Client: The target is the EIIA component of the lactose-specific phosphotransferase system (PTS) from Vagococcus, and my binder is a 73-residue minibinder.

Target sequence: MDQQMQAFQIIAKAGDAFSKQMEAISLAGDNQFEKAEELLESAKEDLNAAHQVQTDILTAEAQGTPMETTPIIVHAQDHLTKAMMGDFFVREQIKLYKRIEKLENK

Starting binder: GDDDEEEFEEEADAIIEEAEEKISGAARKALKAVKKRLSKLSKYFAGQKGGRMMQQALMKAKKKLVQVALDKL

The two are predicted to dock like this:
Amino acid sequence: MDQQMQAFQIIAKAGDAFSKQMEAISLAGDNQFEKAEELLESAKEDLNAAHQVQTDILTAEAQGTPMETTPIIVHAQDHLTKAMMGDFFVREQIKLYKRIEKLENK
Amino acid sequence: GDDDEEEFEEEADAIIEEAEEKISGAARKALKAVKKRLSKLSKYFAGQKGGRMMQQALMKAKKKLVQVALDKL
């Protein structure tokens, strides 16, 4: 699989993860925490898949296939970074909404 | 605009502080804890480039906290 196709795979998987992360925040804001956490786990699977494609690129470079620094590869890595940060953010947002729910019920 | 967001932040902080002064017990402690956590997350993500959606999500959480504070008043 060439690196252009790998870049598209990263963009697609990281994009799917990020979309699920944003939907999970919305669910958590409505106190639907079980659904939010299920969606976050699905997003984690997409994120792991995107990270594996990046690892394959790095492995190929170590074996003598240079990484091409093209706009699409750079763009793909931006998407992966956003989704990785999104995973941390969603976890913190779910914790925050759970605390707000407890305050609502007092 | 940016001015509207700053005005909301000031009004929200005032409402939350008034609730902290007027309520007591476990509810007061919980409100302080949520306020502190929200402030920490807001500061952390204010320094992150490209975090507009994250900032919007934090604003929505703060709006929910304000509504809870108003209901306690």

Where do they meet?

Consultant: The binder's second and third helices lie along a largely helical target surface, running from Phe18 and Met22, past Phe89 and Leu96, to Leu103 and Lys106. Every structure and binding verdict here comes from computation, not measurement.

Client: Can F45L+A61V be regarded as beneficial for engaging the target?

Consultant: Yes, the predicted benefit is large. Binder Leu45 gives up the target's Phe88 but keeps Phe89, which binder Leu41, Tyr44 and Gln48 now also reach. Val61 adds target Leu96 to alanine's contact with Tyr97. The nonpolar surfaces probably fit better, though neither mutation can take sole credit. This becomes the working design.

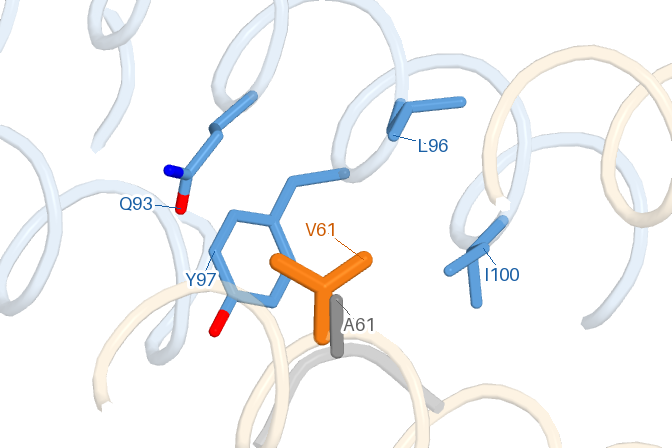
A61V beside target Gln93, Leu96, Tyr97 and Ile100, with the old side chain gray, the new one orange and target residues blue. The close-ups each come from a single predicted structure, whose polar contacts are dashed; some don't hold up in repeat predictions, and the text doesn't count them.

Client: Does L31A+A33L outperform the working design?

Consultant: No, it is predicted to underperform badly. Binder Leu33 gains contact with target Arg99, but shortening binder Leu31 nearly removes its contact with Leu103. The new packing may be a poor substitute for the old.

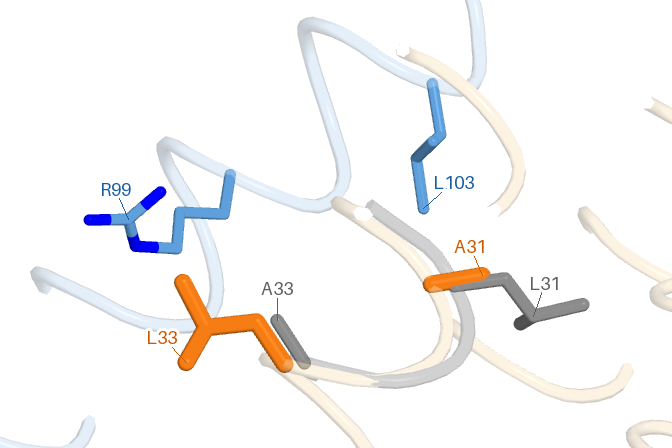
L31A+A33L with target Arg99 and Leu103.

Client: Does V61L+K64L tend to improve or spoil binding?

Consultant: It tends to spoil predicted binding. Binder Leu61 touches more residues than valine, but Leu64 cannot make lysine's hydrogen bonds to target Asn31 and the Gly29 backbone. That polar edge may need a donor, or Leu61 may crowd its neighbors.

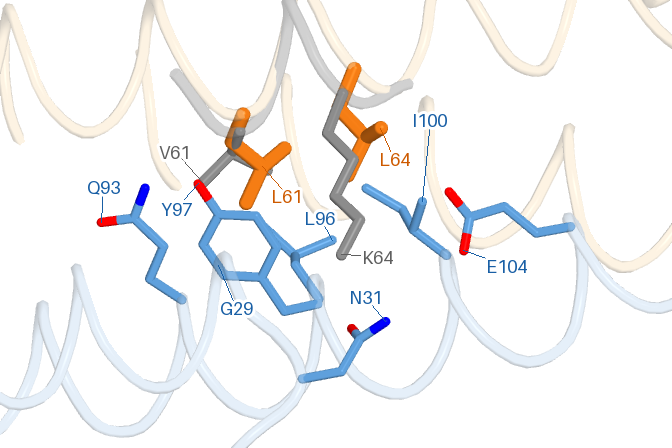
V61L+K64L with target Gly29, Asn31, Leu96, Tyr97 and Ile100.

Client: Would R37M+M54L outcompete the working design?

Consultant: Yes, the model suggests it would. Binder Arg37 has a salt bridge to target Glu92 but sits near positive Lys95 and Arg99. Neutral Met37 rests against Glu92, Lys95 and Leu96, plausibly easing repulsion. Binder Leu54 trades target Ile25 and Val90 for Met85, keeping Phe18, Met22, Gly86 and Phe89. Both mutations join the working design.

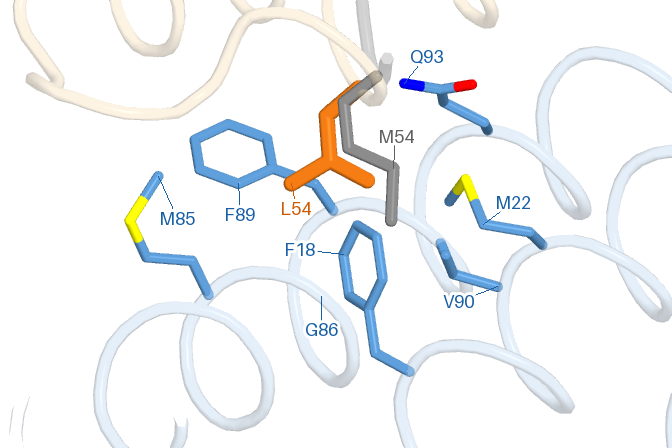
M54L with target Phe18, Met22, Met85, Gly86 and Phe89.

Client: Is L41K+Q48Y beneficial?

Consultant: No, it is predicted to be very detrimental. Binder Leu41 covers target Phe89, Glu92 and Gln93, whereas lysine finds no lasting partner. Tyr48 leaves target Met85 and Phe89 for Lys82. Uncovering Phe89 from both positions is a likely cost.

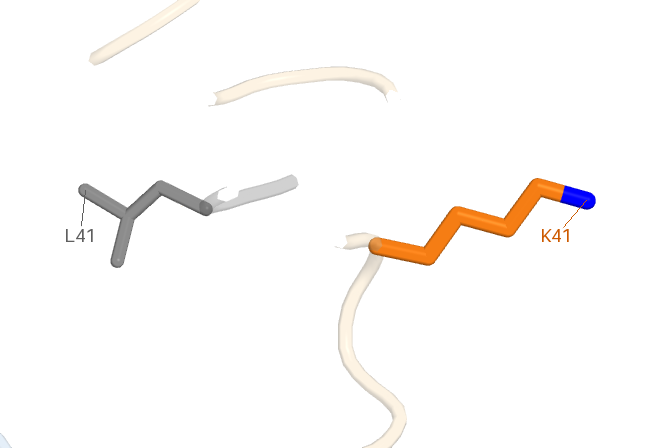
L41K, with the old binder laid onto the new pose and no target residue near enough to draw.

Client: Does L45K+L54I outperform the working design?

Consultant: No, its computed binding is far weaker. Binder Lys45 loses target Phe89, and Ile54 loses Met22 and Gly86. A charge probably suits the aromatic surface poorly, and isoleucine branches closer to the backbone than leucine, which may alter the fit.

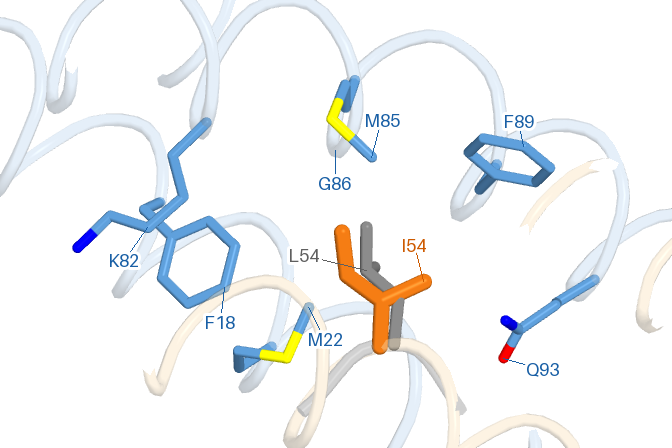
L54I with target Phe18, Met22, Met85, Gly86 and Phe89.

Client: Does L54F+A57G improve binding or spoil it?

Consultant: It is expected to spoil it severely. Binder Phe54 loses target Met22 and the backbone hydrogen bond to Gln93, while Gly57 lacks the methyl group that meets Ile25. Glycine may also loosen the helix.

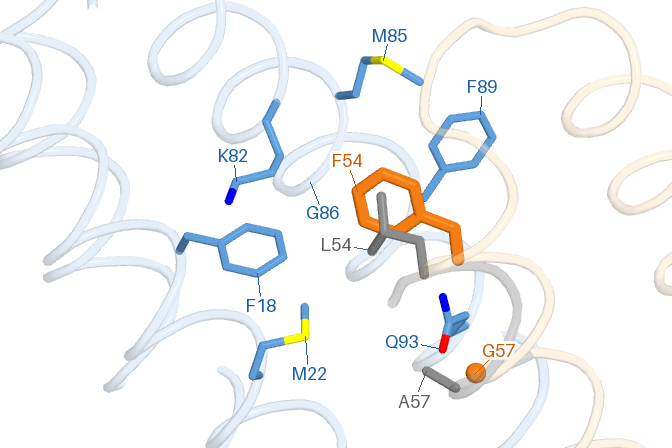
L54F+A57G with target Phe18, Met22, Phe89 and Gln93.

Client: Would M37Y+K49L outcompete the working design?

Consultant: No, it would be expected to lose. Binder Tyr37 hydrogen-bonds to target Glu92, keeps Lys95 and Leu96, and adds Arg99. Loop position 49 only grazes target Met85 either way. These contacts do not explain the decline.

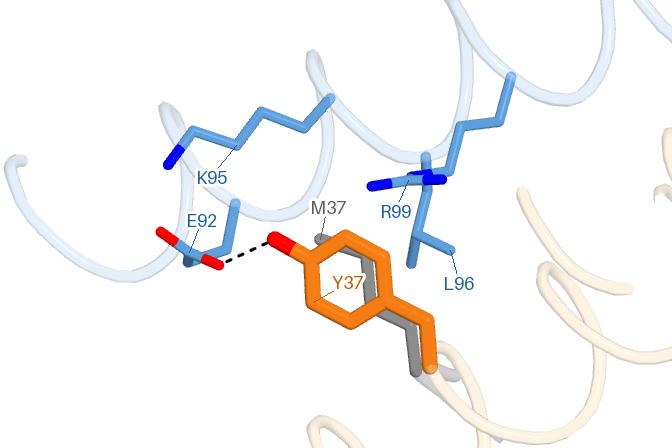
M37Y with target Glu92, Lys95, Leu96 and Arg99.

Client: Can L54K+L65M be considered beneficial?

Consultant: No, the prediction is strongly detrimental, and the binder cannot be placed reliably. In the working design, Leu54 sits in a nonpolar patch and Leu65 meets target Ile100. Burying lysine's charge in that patch would probably be costly.

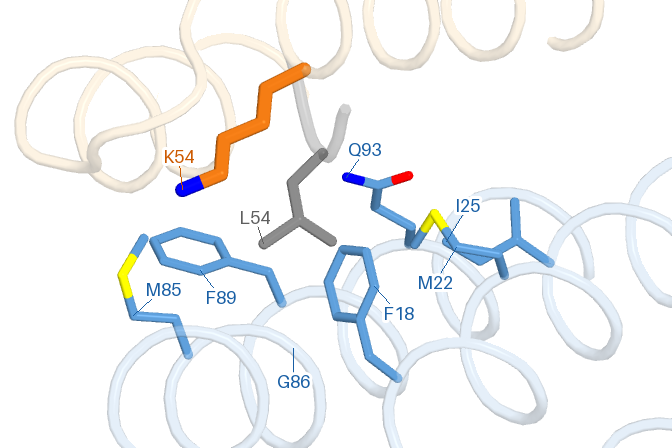
L54K laid onto the earlier pose, with target Phe18, Met22, Met85 and Phe89.

Client: Does Q48F+K72R perform better than the working design?

Consultant: No, much worse in the model. The binder shifts, and neither new side chain holds a contact. Gone are binder Gln48's packing against target Met85 and Phe89, and Lys72's hydrogen bonds to the backbone of Leu103 and Lys106. Arginine keeps the charge but perhaps not the geometry.

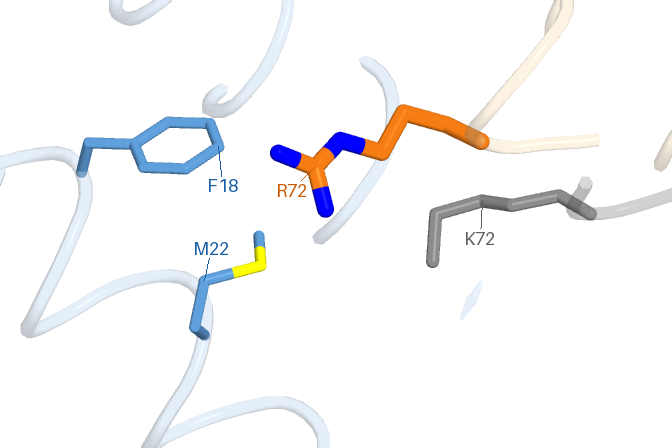
K72R, with the old binder laid onto the new pose, near target Phe18 and Met22.

Client: Could you tell me whether L38Y+L54N helps or spoils binding?

Consultant: It greatly spoils modelled binding. Binder Tyr38 meets target Leu96 just as leucine does, but Asn54 retains only Phe89. A small polar amide seems ill suited to that greasy patch.

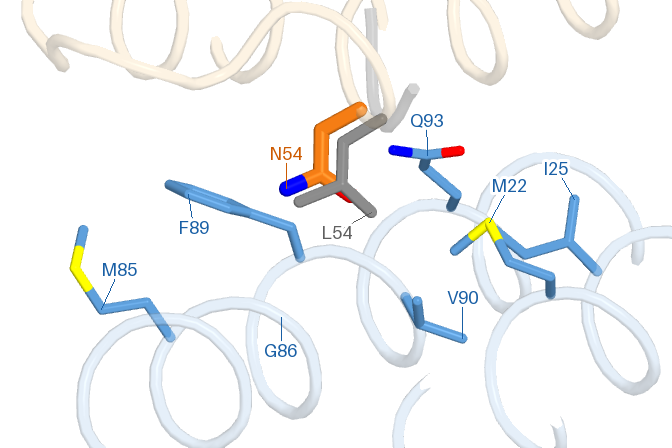
L54N with target Met22, Met85, Gly86 and Phe89.

Client: Would Y44W+L54Y win the target from the working design?

Consultant: No, it is predicted to lose heavily. Binder Trp44 trades target Phe89 for Met85. Tyr54 keeps leucine's packing partners and swaps the Gln93 hydrogen bond for one to the Lys82 backbone. Binder Met37, Leu41 and Gln48 each lose a contact, so the larger rings may disturb the surrounding fit.

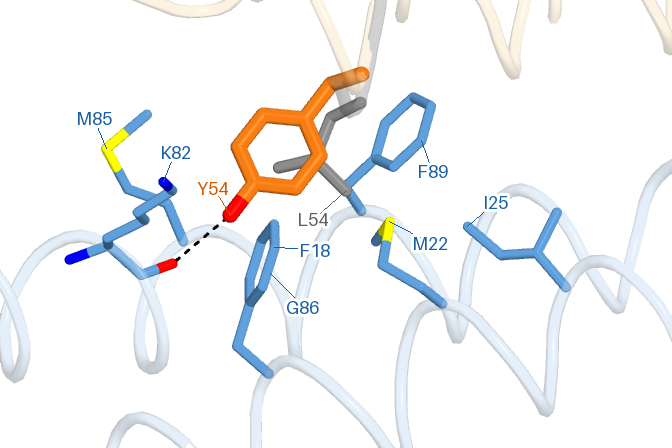
L54Y with target Phe18, Met22, Lys82, Met85 and Phe89.

Client: Is L54F+V68Q beneficial for engagement?

Consultant: No, it is computed to be highly detrimental, with no dependable binding arrangement. Binder Val68 normally lies against target Leu103 and Glu104, where glutamine would be more polar. Phe54 appears in a second weak design, which casts suspicion on it without isolating it.

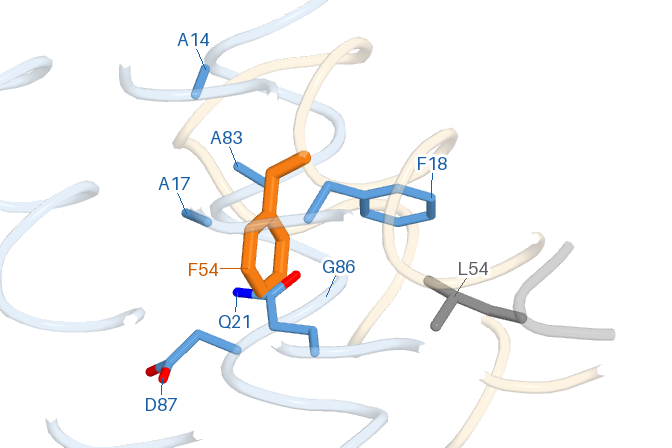
L54F laid onto the earlier pose, with target Phe18, Gln21, Ala83 and Gly86.

Client: Does L31Y+K64Y outperform the working design?

Consultant: No, it falls far short in the prediction, and its placement is uncertain. The mutations replace binder Leu31, which meets target Leu103, and Lys64, which bonds to target Gly29 and Asn31. Rigid rings may be unable to reproduce those contacts.

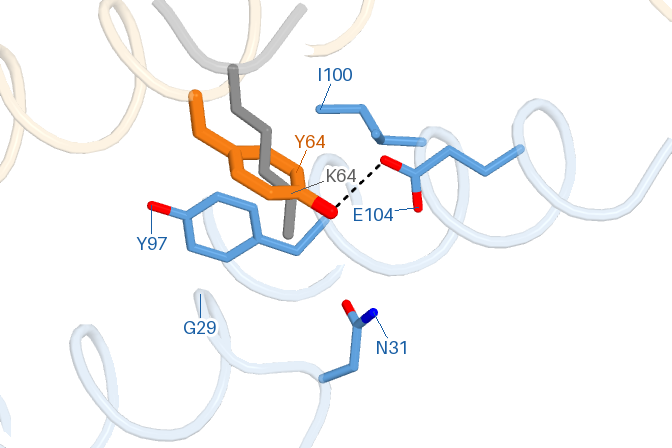
K64Y with target Gly29, Asn31, Tyr97 and Ile100.

Client: Does A27D+Y44F tend to improve or spoil binding?

Consultant: It tends to spoil it in the model. Binder Asp27 comes closer than alanine to target Leu103 and Lys106, without forming a salt bridge. Phe44 keeps target Phe89 but loses Phe88. Either that loss or a charge beside leucine could be responsible.

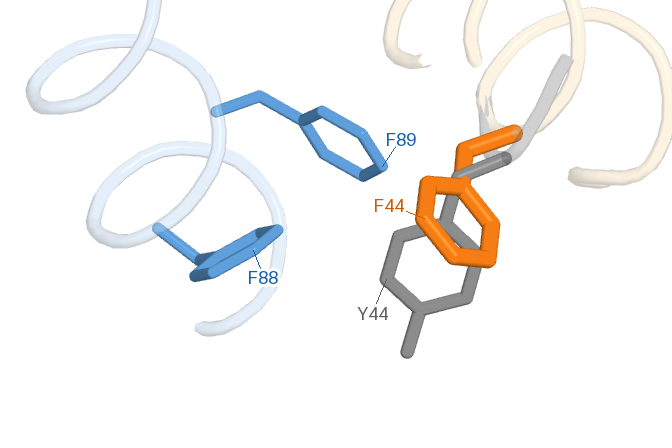
Y44F with target Phe88 and Phe89.

Client: Would L65F+K72R outcompete the working design?

Consultant: No, it is expected to lose by a wide margin. The binder moves, its Phe65 meets target Phe89 instead of Ile100, and Arg72 has no stable partner. Both Arg72 designs shift, suggesting that lysine helps fix this end.

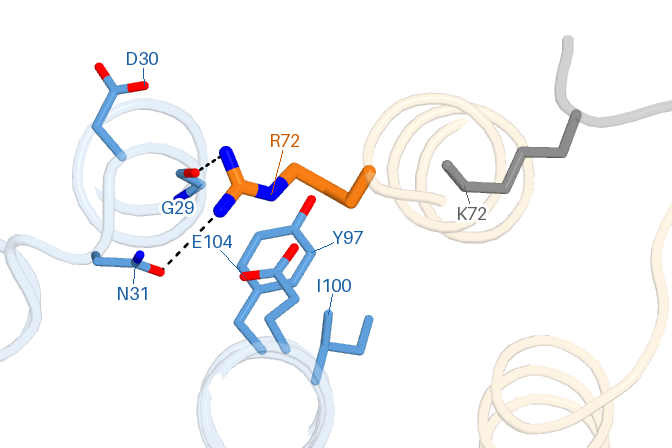
K72R, with the old binder laid onto the new pose, near target Asn31, Tyr97, Ile100 and Glu104.

Client: Can A57P+L58I be regarded as beneficial?

Consultant: No, the predicted harm is large. Binder Pro57 still meets target Ile25, but Ile58 loses the backbone hydrogen bond to Gln93, and Leu54 loses Met85 and Gly86. Proline may distort the third helix.

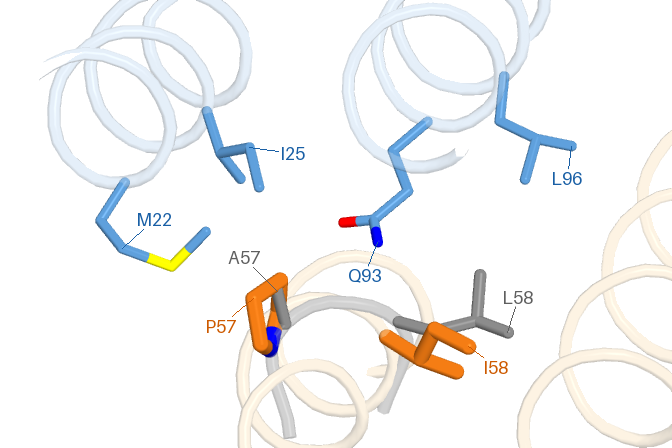
A57P+L58I with target Met22, Ile25, Gln93 and Leu96.

Client: Does G51K+K72D outperform the working design?

Consultant: No, it underperforms sharply in the prediction, with no trustworthy pose. Binder Gly51 hardly contacts the target, though it may help the loop turn. Asp72 cannot donate lysine's hydrogen bonds and would bring negative charge near target Glu104.

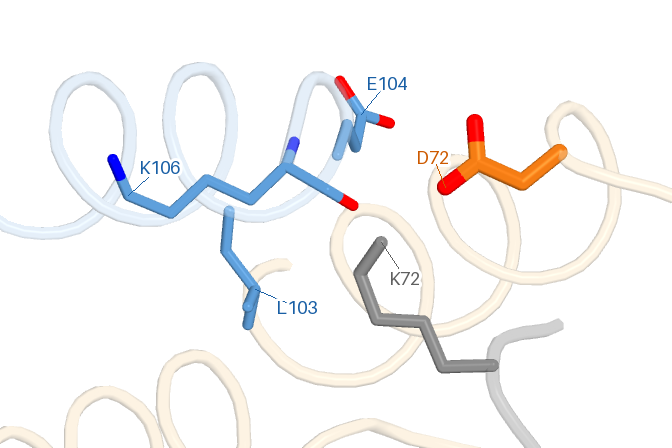
K72D laid onto the earlier pose, with target Leu103, Glu104 and Lys106.

Client: Does L31R+L54V improve or spoil binding?

Consultant: It spoils predicted binding severely, and no position for the binder is convincing. Binder Arg31 would put a charge by target Leu103, and Val54 may be too short to span its patch.

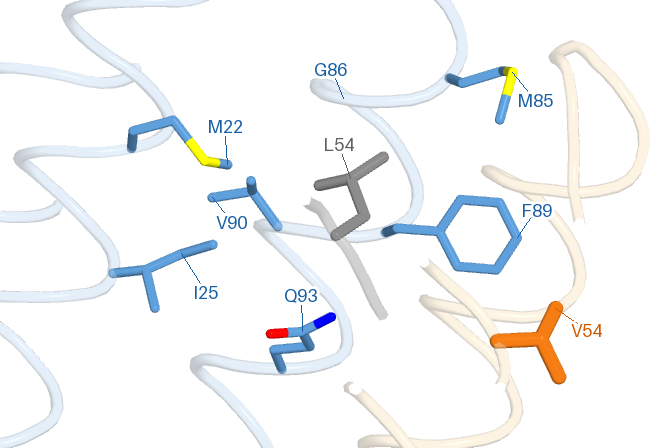
L54V laid onto the earlier pose, with target Met22, Met85, Gly86 and Phe89.

Client: Which design comes out best overall?

Consultant: The one carrying R37M+F45L+M54L+A61V. It has a confidently modelled interface and is predicted to bind far better than the start.

Final binder: GDDDEEEFEEEADAIIEEAEEKISGAARKALKAVKKMLSKLSKYLAGQKGGRMLQQALMKVKKKLVQVALDKL

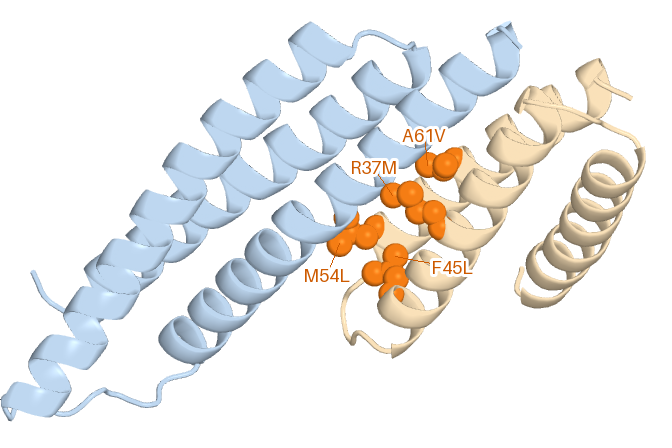
The whole final complex, target pale blue and binder pale orange, with side chains that differ from the start as orange spheres.

Client: What does this target want from a binder?

Consultant: Mutations come in pairs, so each preference is an inference. The predictions favor medium-sized nonpolar side chains: binder Leu54 in the patch around target Phe18, Met22 and Met85, Leu41 and Leu45 against Phe89, Val61 against Leu96 and Tyr97, and neutral Met37 beside Lys95. Binder Tyr44 and Gln48 complete the cover of Phe89, while Leu31, Leu65 and Val68 meet the target's Ile100 and Leu103 region. At the edges, they favor binder Lys64 and Lys72 as hydrogen-bond donors.

They disfavor charges at binder positions 31, 41 and 45, glycine or proline at 57, and replacing either edge lysine. At binder position 54, designs with aromatic, polar or beta-branched replacements for leucine all have much weaker predicted binding.